# Side-chain choices in a minibinder for a Bdellovibrio lyase

The target is a putative lactoylglutathione lyase from Bdellovibrio.

Target sequence: MSLLITSITINTSHLQGMLGFYRIIGFQFTASKVDKGSEVHRAVHNGVEFSLYSIQNPQRSQIPSLQLGFQITDLEKTVQELVKIPGAMCILDPTDMPDGKKAIVLDPDGHSIELCEL

The site consists mostly of strands and loops, and the binder is a 64-residue miniprotein.

Starting binder: EEVIPFPGEGPYKISKRNFNRIVRRVAKKLGISEKEASRRLREAIMKAKSSMEFVRFVQSVLFS

At the centre of the site lie the target's Met89, Cys90, Ile91, Leu92 and Asp93, with Ile104 and Leu106 nearby. Residues numbered above 64 always belong to the target; the rest are the binder's unless marked otherwise. All structures and outcomes here come from computer prediction, and none is measured.

Each round compares a variant with the incumbent, the best design so far, which is initially the starting binder.

## Round 1

Arg21 grazes target Val83, and Phe63 rests against the loop residues Asp109 and Gly110. Is complex formation predicted to be favoured or disfavoured by R21E/F63W?

Result: Neither, so the incumbent stays. Glu21 makes no lasting contact. Trp63 additionally reaches target Pro64 and Leu106 and hydrogen-bonds to the Asp109 backbone, but the pair brings no net benefit.

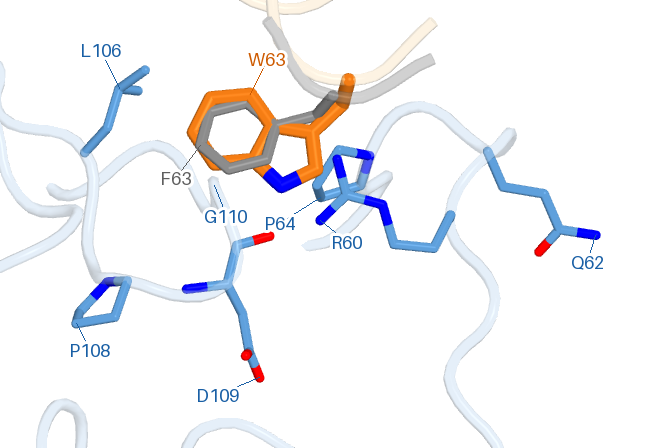
F63W is shown near target Pro64, Leu106 and Asp109, with the old side chain gray, the new one orange and target residues blue. Here and below, any dashes link polar atoms that lie close in one sampled model; the text follows the consensus of the predictions, so the two can differ.

## Round 2

In helix 3, Met52 touches target Ile104, and Phe63 touches Asp109 and Gly110. Does M52F/F63E give the target a stronger predicted partner?

Result: No, an equivalent one, and it is set aside. Phe52 meets Gln67 and Glu63 meets target Gln62. The original contacts appear replaceable, at least in combination.

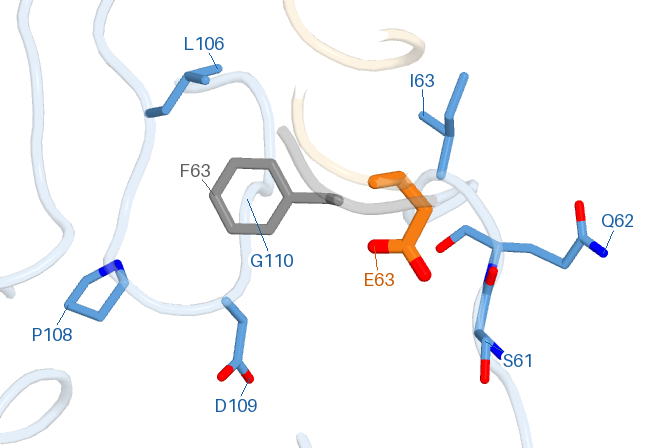
F63E is shown with target Gln62, Asp109 and Gly110.

## Round 3

Loop residue Phe6 lies against target Leu92, while Asn18 in helix 1 hydrogen-bonds to the backbone of Cys90 and Ile91. Assume F6N/N18L is introduced. Is binding predicted to drop?

Result: No, it is predicted to stay level, and the incumbent remains. Asn6 loses Leu92, while Leu18 lies along Cys90 through Asp93. Added nonpolar contact may offset the lost hydrogen bonds.

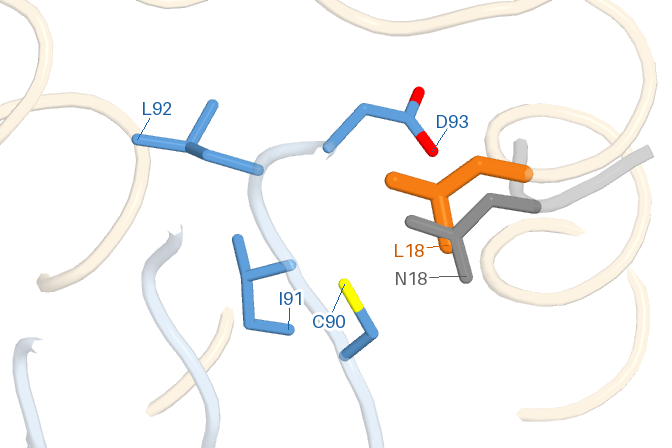
N18L is shown beside target Cys90 through Asp93.

## Round 4

Ser51 only brushes target Leu92, and Phe63 sits on Asp109 and Gly110. Does S51K/F63R show enhanced predicted affinity over the incumbent?

Result: No, comparable, and neither substitution is kept. Lys51 reaches Leu92 and Ile104, but Arg63 hardly meets the target, and Tyr12 loses Lys102, Ala103 and Ile104. Gains and losses may cancel.

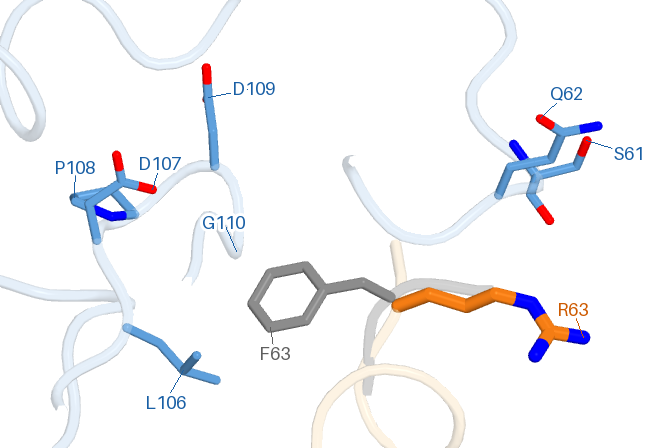
F63R is shown with target Ser61, Gln62 and Asp109.

## Round 5

Arg25 leans on target Met89, and the terminal Ser64 skims target Ser61 and Ile63. Does R25Y/S64Y compromise predicted binding?

Result: No, it is intact, and the incumbent stands. Tyr25 keeps Met89 and hydrogen-bonds to the Gly87 backbone, while Tyr64 settles on target Ile63. Tyr12 loses contacts, including its hydrogen bond to Glu114, perhaps balancing these additions.

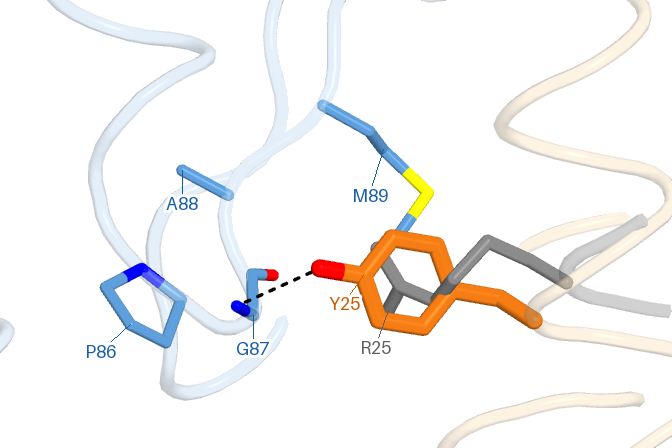
R25Y is shown beside target Gly87 and Met89.

## Round 6

Lys13 in strand 2 pairs backbone to backbone with target Asp93, and Ile22 in helix 1 contacts Met89 and Ile91. Does K13H/I22Y favour or disfavour the modelled complex?

Result: It is strongly disfavoured, and the variant is dropped. His13 keeps the pairing and adds a hydrogen bond to Thr95. Tyr22 hydrogen-bonds to the backbone of Cys90 and Ile91, while Asn18 loses its bond to Ile91. The bulky ring may compete for that strand, though neither substitution is tested alone.

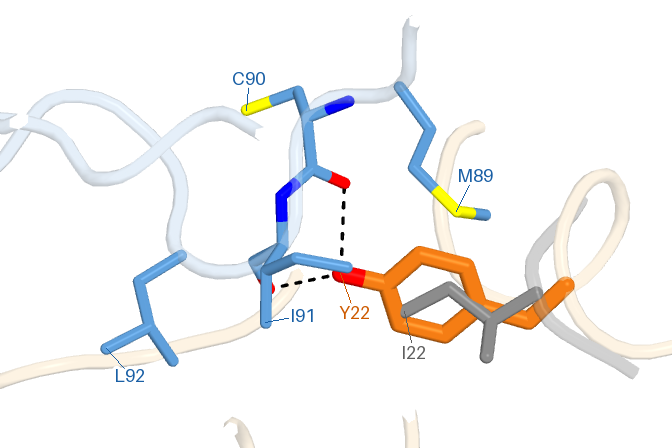
I22Y is shown with target Met89, Cys90 and Ile91.

## Round 7

Asn18 hydrogen-bonds to the target backbone at Cys90 and Ile91, and Ile22 touches Met89 and Ile91. Is N18H/I22V expected to make a stronger partner?

Result: Yes, and it becomes the incumbent. His18 rests on Cys90 and hydrogen-bonds to Asp93, Val22 only grazes the strand, and Ile14 gains Ile91. A polar partner for the aspartate and less bulk nearby may seat the helix better, but their contributions cannot be separated.

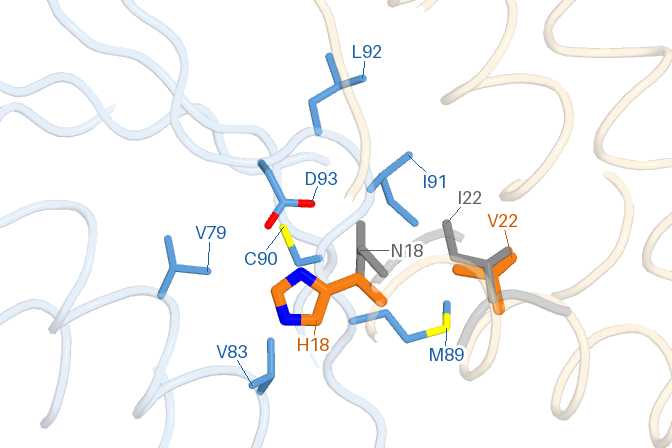
N18H/I22V is shown along target Met89 through Asp93.

## Round 8

Arg21 now hydrogen-bonds to the backbone of target Val83, and Val22 lightly touches Met89 through Ile91. Suppose R21I/V22Y is introduced. Is binding predicted to drop?

Result: Yes, sharply, so the incumbent stays. Ile21 has no stable contact, and Tyr22 again hydrogen-bonds to the backbone of Cys90 and Ile91. Both large losses so far share this tyrosine, suggesting that it fits poorly despite its hydrogen bonds.

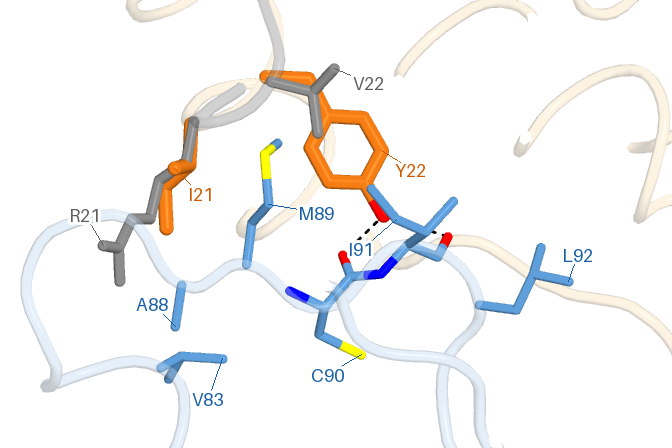
R21I/V22Y is shown with target Val83 and Met89 through Ile91.

## Round 9

Loop residue Pro11 lies against target Thr95 and Met97, and Phe54 in helix 3 meets Ile91. Does P11T/F54A enhance computed affinity?

Result: No, it is diminished, and the pair is discarded. Thr11 keeps only glancing contacts, Ala54 falls short of the target, and Val55 loses Leu92. Reduced nonpolar packing is the likely cost, from either substitution or both.

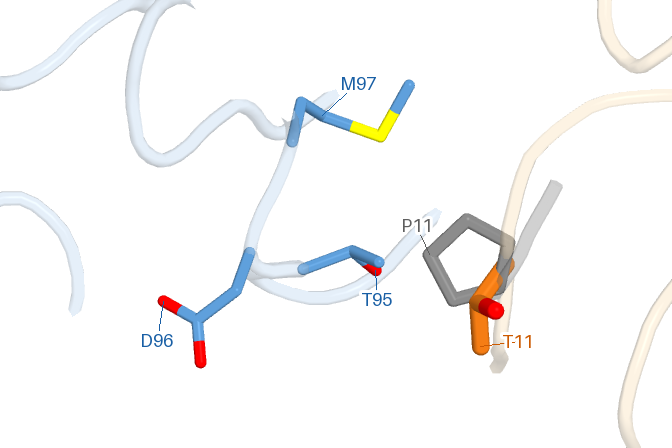
P11T is shown beside target Thr95, Asp96 and Met97.

## Round 10

Arg25 in helix 1 rests on target Met89. Is R25N expected to compromise binding?

Result: No, predicted binding is intact, and the incumbent keeps Arg25. Asn25 still touches Met89, so this contact seems to need neither arginine's length nor its charge.

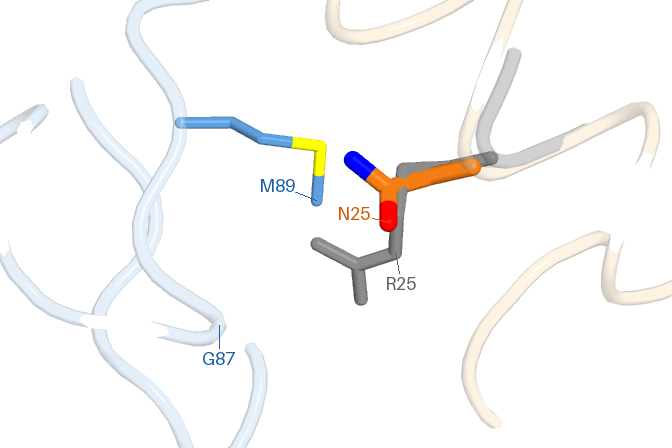
R25N is shown with target Gly87 and Met89.

## Round 11

Phe6 contacts target Leu92, and Ile14 in strand 2 contacts Ile91. Is complex formation predicted to be favoured or disfavoured by F6L/I14L?

Result: Favoured, and both substitutions join the incumbent. Leu6 keeps Leu92, and Leu14 touches Cys90 as well as Ile91, although Ser51 and Val55 lose Leu92. Both positions stay hydrophobic, so a better match of shape is plausible.

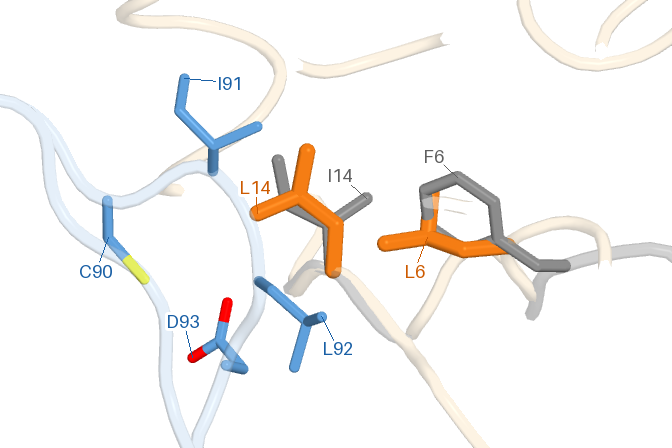
F6L/I14L is shown with target Cys90, Ile91 and Leu92.

## Round 12

Leu14 spans target Cys90 and Ile91. Does L14I give the target a stronger predicted partner than the incumbent?

Result: No, an equivalent one, so Leu14 stays. Ile14 holds Ile91 without Cys90. Either isomer appears to serve, which points to F6L as the source of the previous gain.

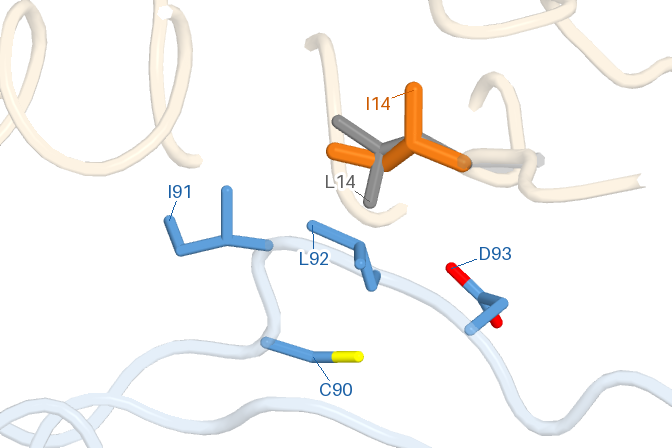
L14I is shown beside target Cys90 and Ile91.

## Round 13

Leu6 touches target Leu92, and Phe63 sits against target Pro64, Asp109 and Gly110. Assume L6A/F63Y is introduced. Is binding predicted to drop?

Result: Yes, and the incumbent holds. Tyr63 keeps the same neighbours, but Ala6 no longer reaches Leu92, and Leu14 loses Cys90 and Ile91. Shortening residue 6 is the likelier cause, although the tyrosine may contribute.

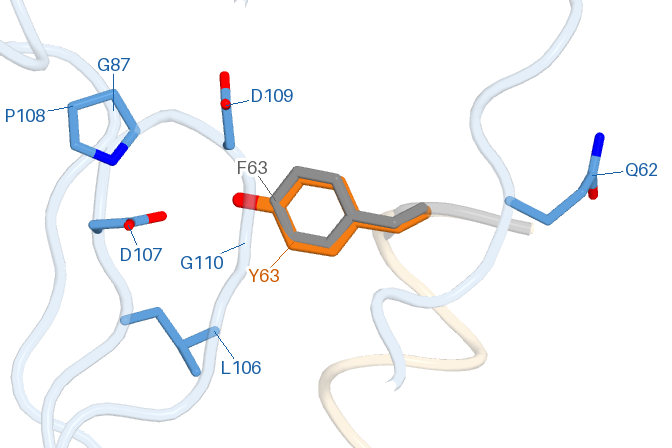
F63Y is shown with target Pro108, Asp109 and Gly110.

## Round 14

His18 touches target Cys90 and hydrogen-bonds to Asp93, while Val55 in helix 3 contacts Ile91 and Ile104. Does H18R/V55M show enhanced modelled affinity?

Result: No, it is greatly diminished, and neither is kept. Arg18 forms a salt bridge with Asp93, Met55 trades Ile104 for Ser112, and Phe54 loses Ile91. Either longer side chain may disturb the packing by more than the salt bridge can repay.

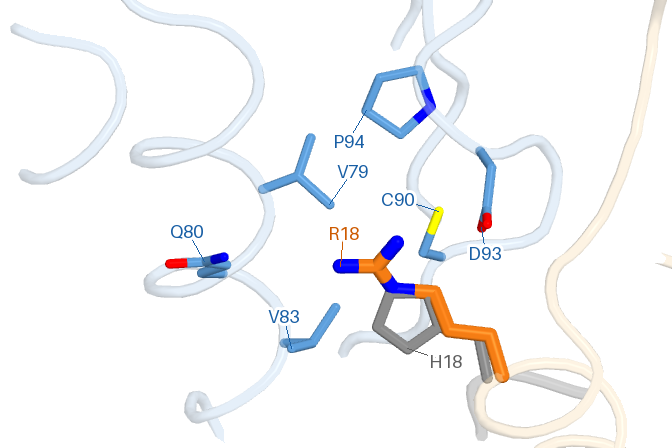
H18R is shown with target Val83, Cys90 and Asp93.

## Round 15

Leu6 reaches from its loop to target Leu92. Does L6F compromise predicted binding?

Result: Yes, so Leu6 stays. Phe6 also touches Leu92, and the contacts alone do not explain the loss. This single substitution does isolate a preference for leucine, which perhaps fits Leu92 better than a flat ring does.

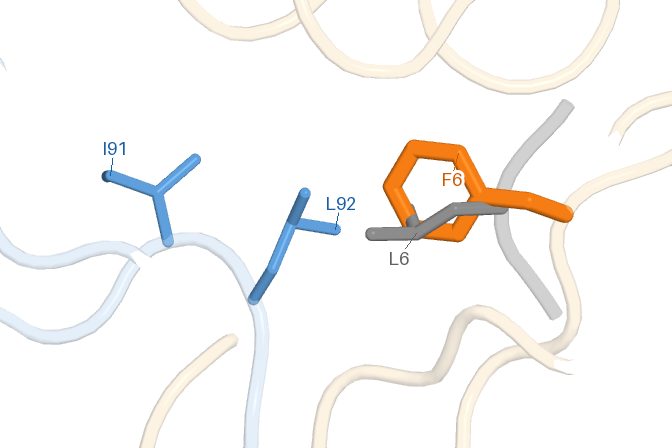
L6F is shown beside target Ile91 and Leu92.

## Round 16

Arg25 touches target Met89 and hydrogen-bonds to the Gly87 backbone; Phe63 meets target Pro64, Asp109 and Gly110. Does R25K/F63I favour or disfavour the modelled complex?

Result: It is disfavoured, and the incumbent remains. Lys25 keeps Met89 without the hydrogen bond, and Ile63 loses Asp109. Both positions tolerate other substitutions in earlier rounds, so these losses are an uncertain explanation.

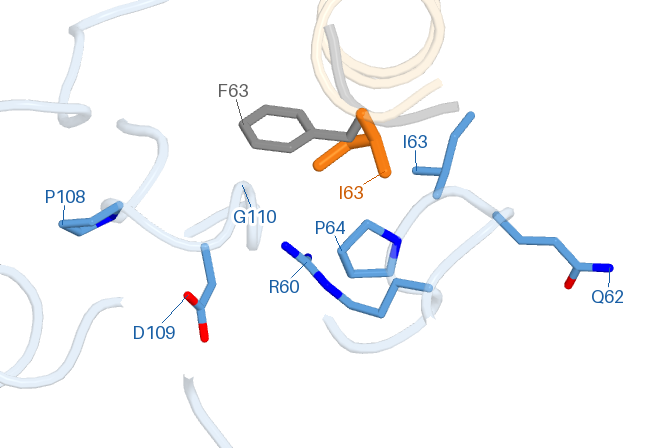
F63I is shown with target Pro64, Asp109 and Gly110.

## Round 17

Ser51 in helix 3 makes only faint contact with target Leu92. Is S51V expected to give the target a stronger partner?

Result: Yes, and it becomes the incumbent. Val51 settles against Leu92. Elsewhere Tyr12 gains Lys102 and Val22 gains Met89, while Pro11 loses Met97. A nonpolar branched side chain probably covers the target leucine better than serine's hydroxyl does.

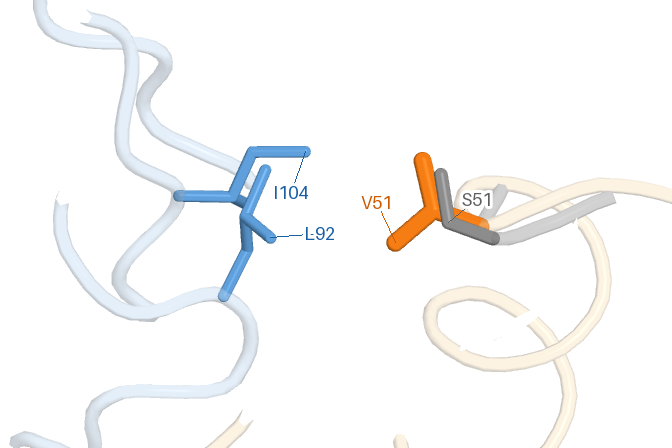
S51V is shown with target Leu92 and Ile104.

## Round 18

Val51 rests on target Leu92. Suppose V51I is introduced. Is binding predicted to drop?

Result: No, it is predicted to stay level, and Val51 is retained. Ile51 contacts Ile104 instead, apparently exchanging one hydrophobic contact for another of similar worth.

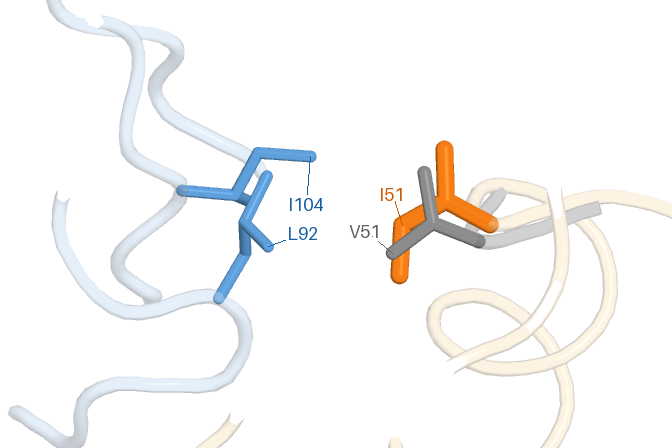
V51I is shown with target Leu92 and Ile104.

## Round 19

Leu14 lies against target Cys90 and Ile91, and Val55 against Ile91 and Ile104. Does L14Y/V55K enhance predicted affinity?

Result: No, it is greatly diminished, and the incumbent stands. Tyr14 hydrogen-bonds to the Cys90 backbone and Lys55 to Gln67 and Ser112, but Leu6 loses Leu92 and Tyr12 loses Thr95 and Lys102. Placing a charge beside Ile91 and Leu106 may be costly, as may the larger residue at position 14.

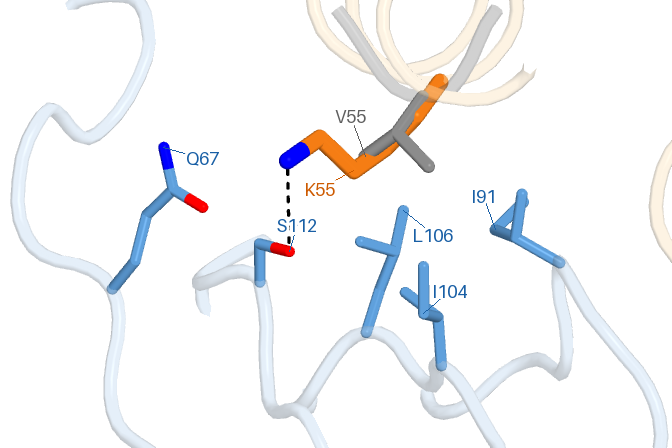
V55K is shown with target Gln67, Ile91, Leu106 and Ser112.

## What the target wants from a binder

The best design is the round 17 variant, F6L/I14L/N18H/I22V/S51V relative to the start. It is predicted to bind far better than the starting binder, and its interface is modelled with confidence.

Final binder: EEVIPLPGEGPYKLSKRHFNRVVRRVAKKLGISEKEASRRLREAIMKAKSVMEFVRFVQSVLFS

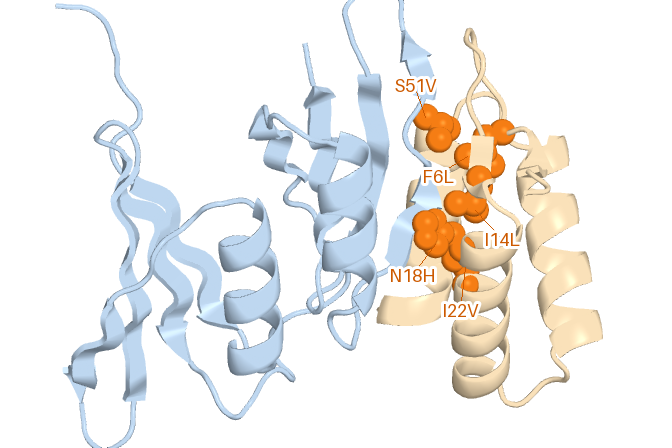
The final complex is shown with the target pale blue, the binder pale orange and side chains that differ from the start as orange spheres.

The predictions favour hydrophobic cover for the target strand from Met89 to Leu92. Leu6, Tyr12 and Val51 meet Leu92; Leu14, Phe54 and Val55 meet Ile91; and Val22, Arg25 and Leu62 meet Met89. Single substitutions support leucine over phenylalanine at binder position 6, valine or isoleucine over serine at 51, and either leucine or isoleucine at 14.

Target Asp93 is the polar anchor, hydrogen-bonded by the Lys13 backbone, Ser15 and His18. Histidine at 18 and valine at 22 are favoured as a pair. Toward the edge of the site, Gln59 hydrogen-bonds to the Gly110 backbone, and positions 25 and 63 accept several side chains, though no variant there improves on arginine and phenylalanine.

The predictions argue against tyrosine at 22, methionine or lysine at 55, and alanine at 6 or 54, with the caveat that each is seen only alongside another substitution. Every large loss comes with new hydrogen bonds or a salt bridge, so the predictions appear to favour well-fitted nonpolar side chains around Ile91 and Leu92 over extra polar contacts that bring extra bulk.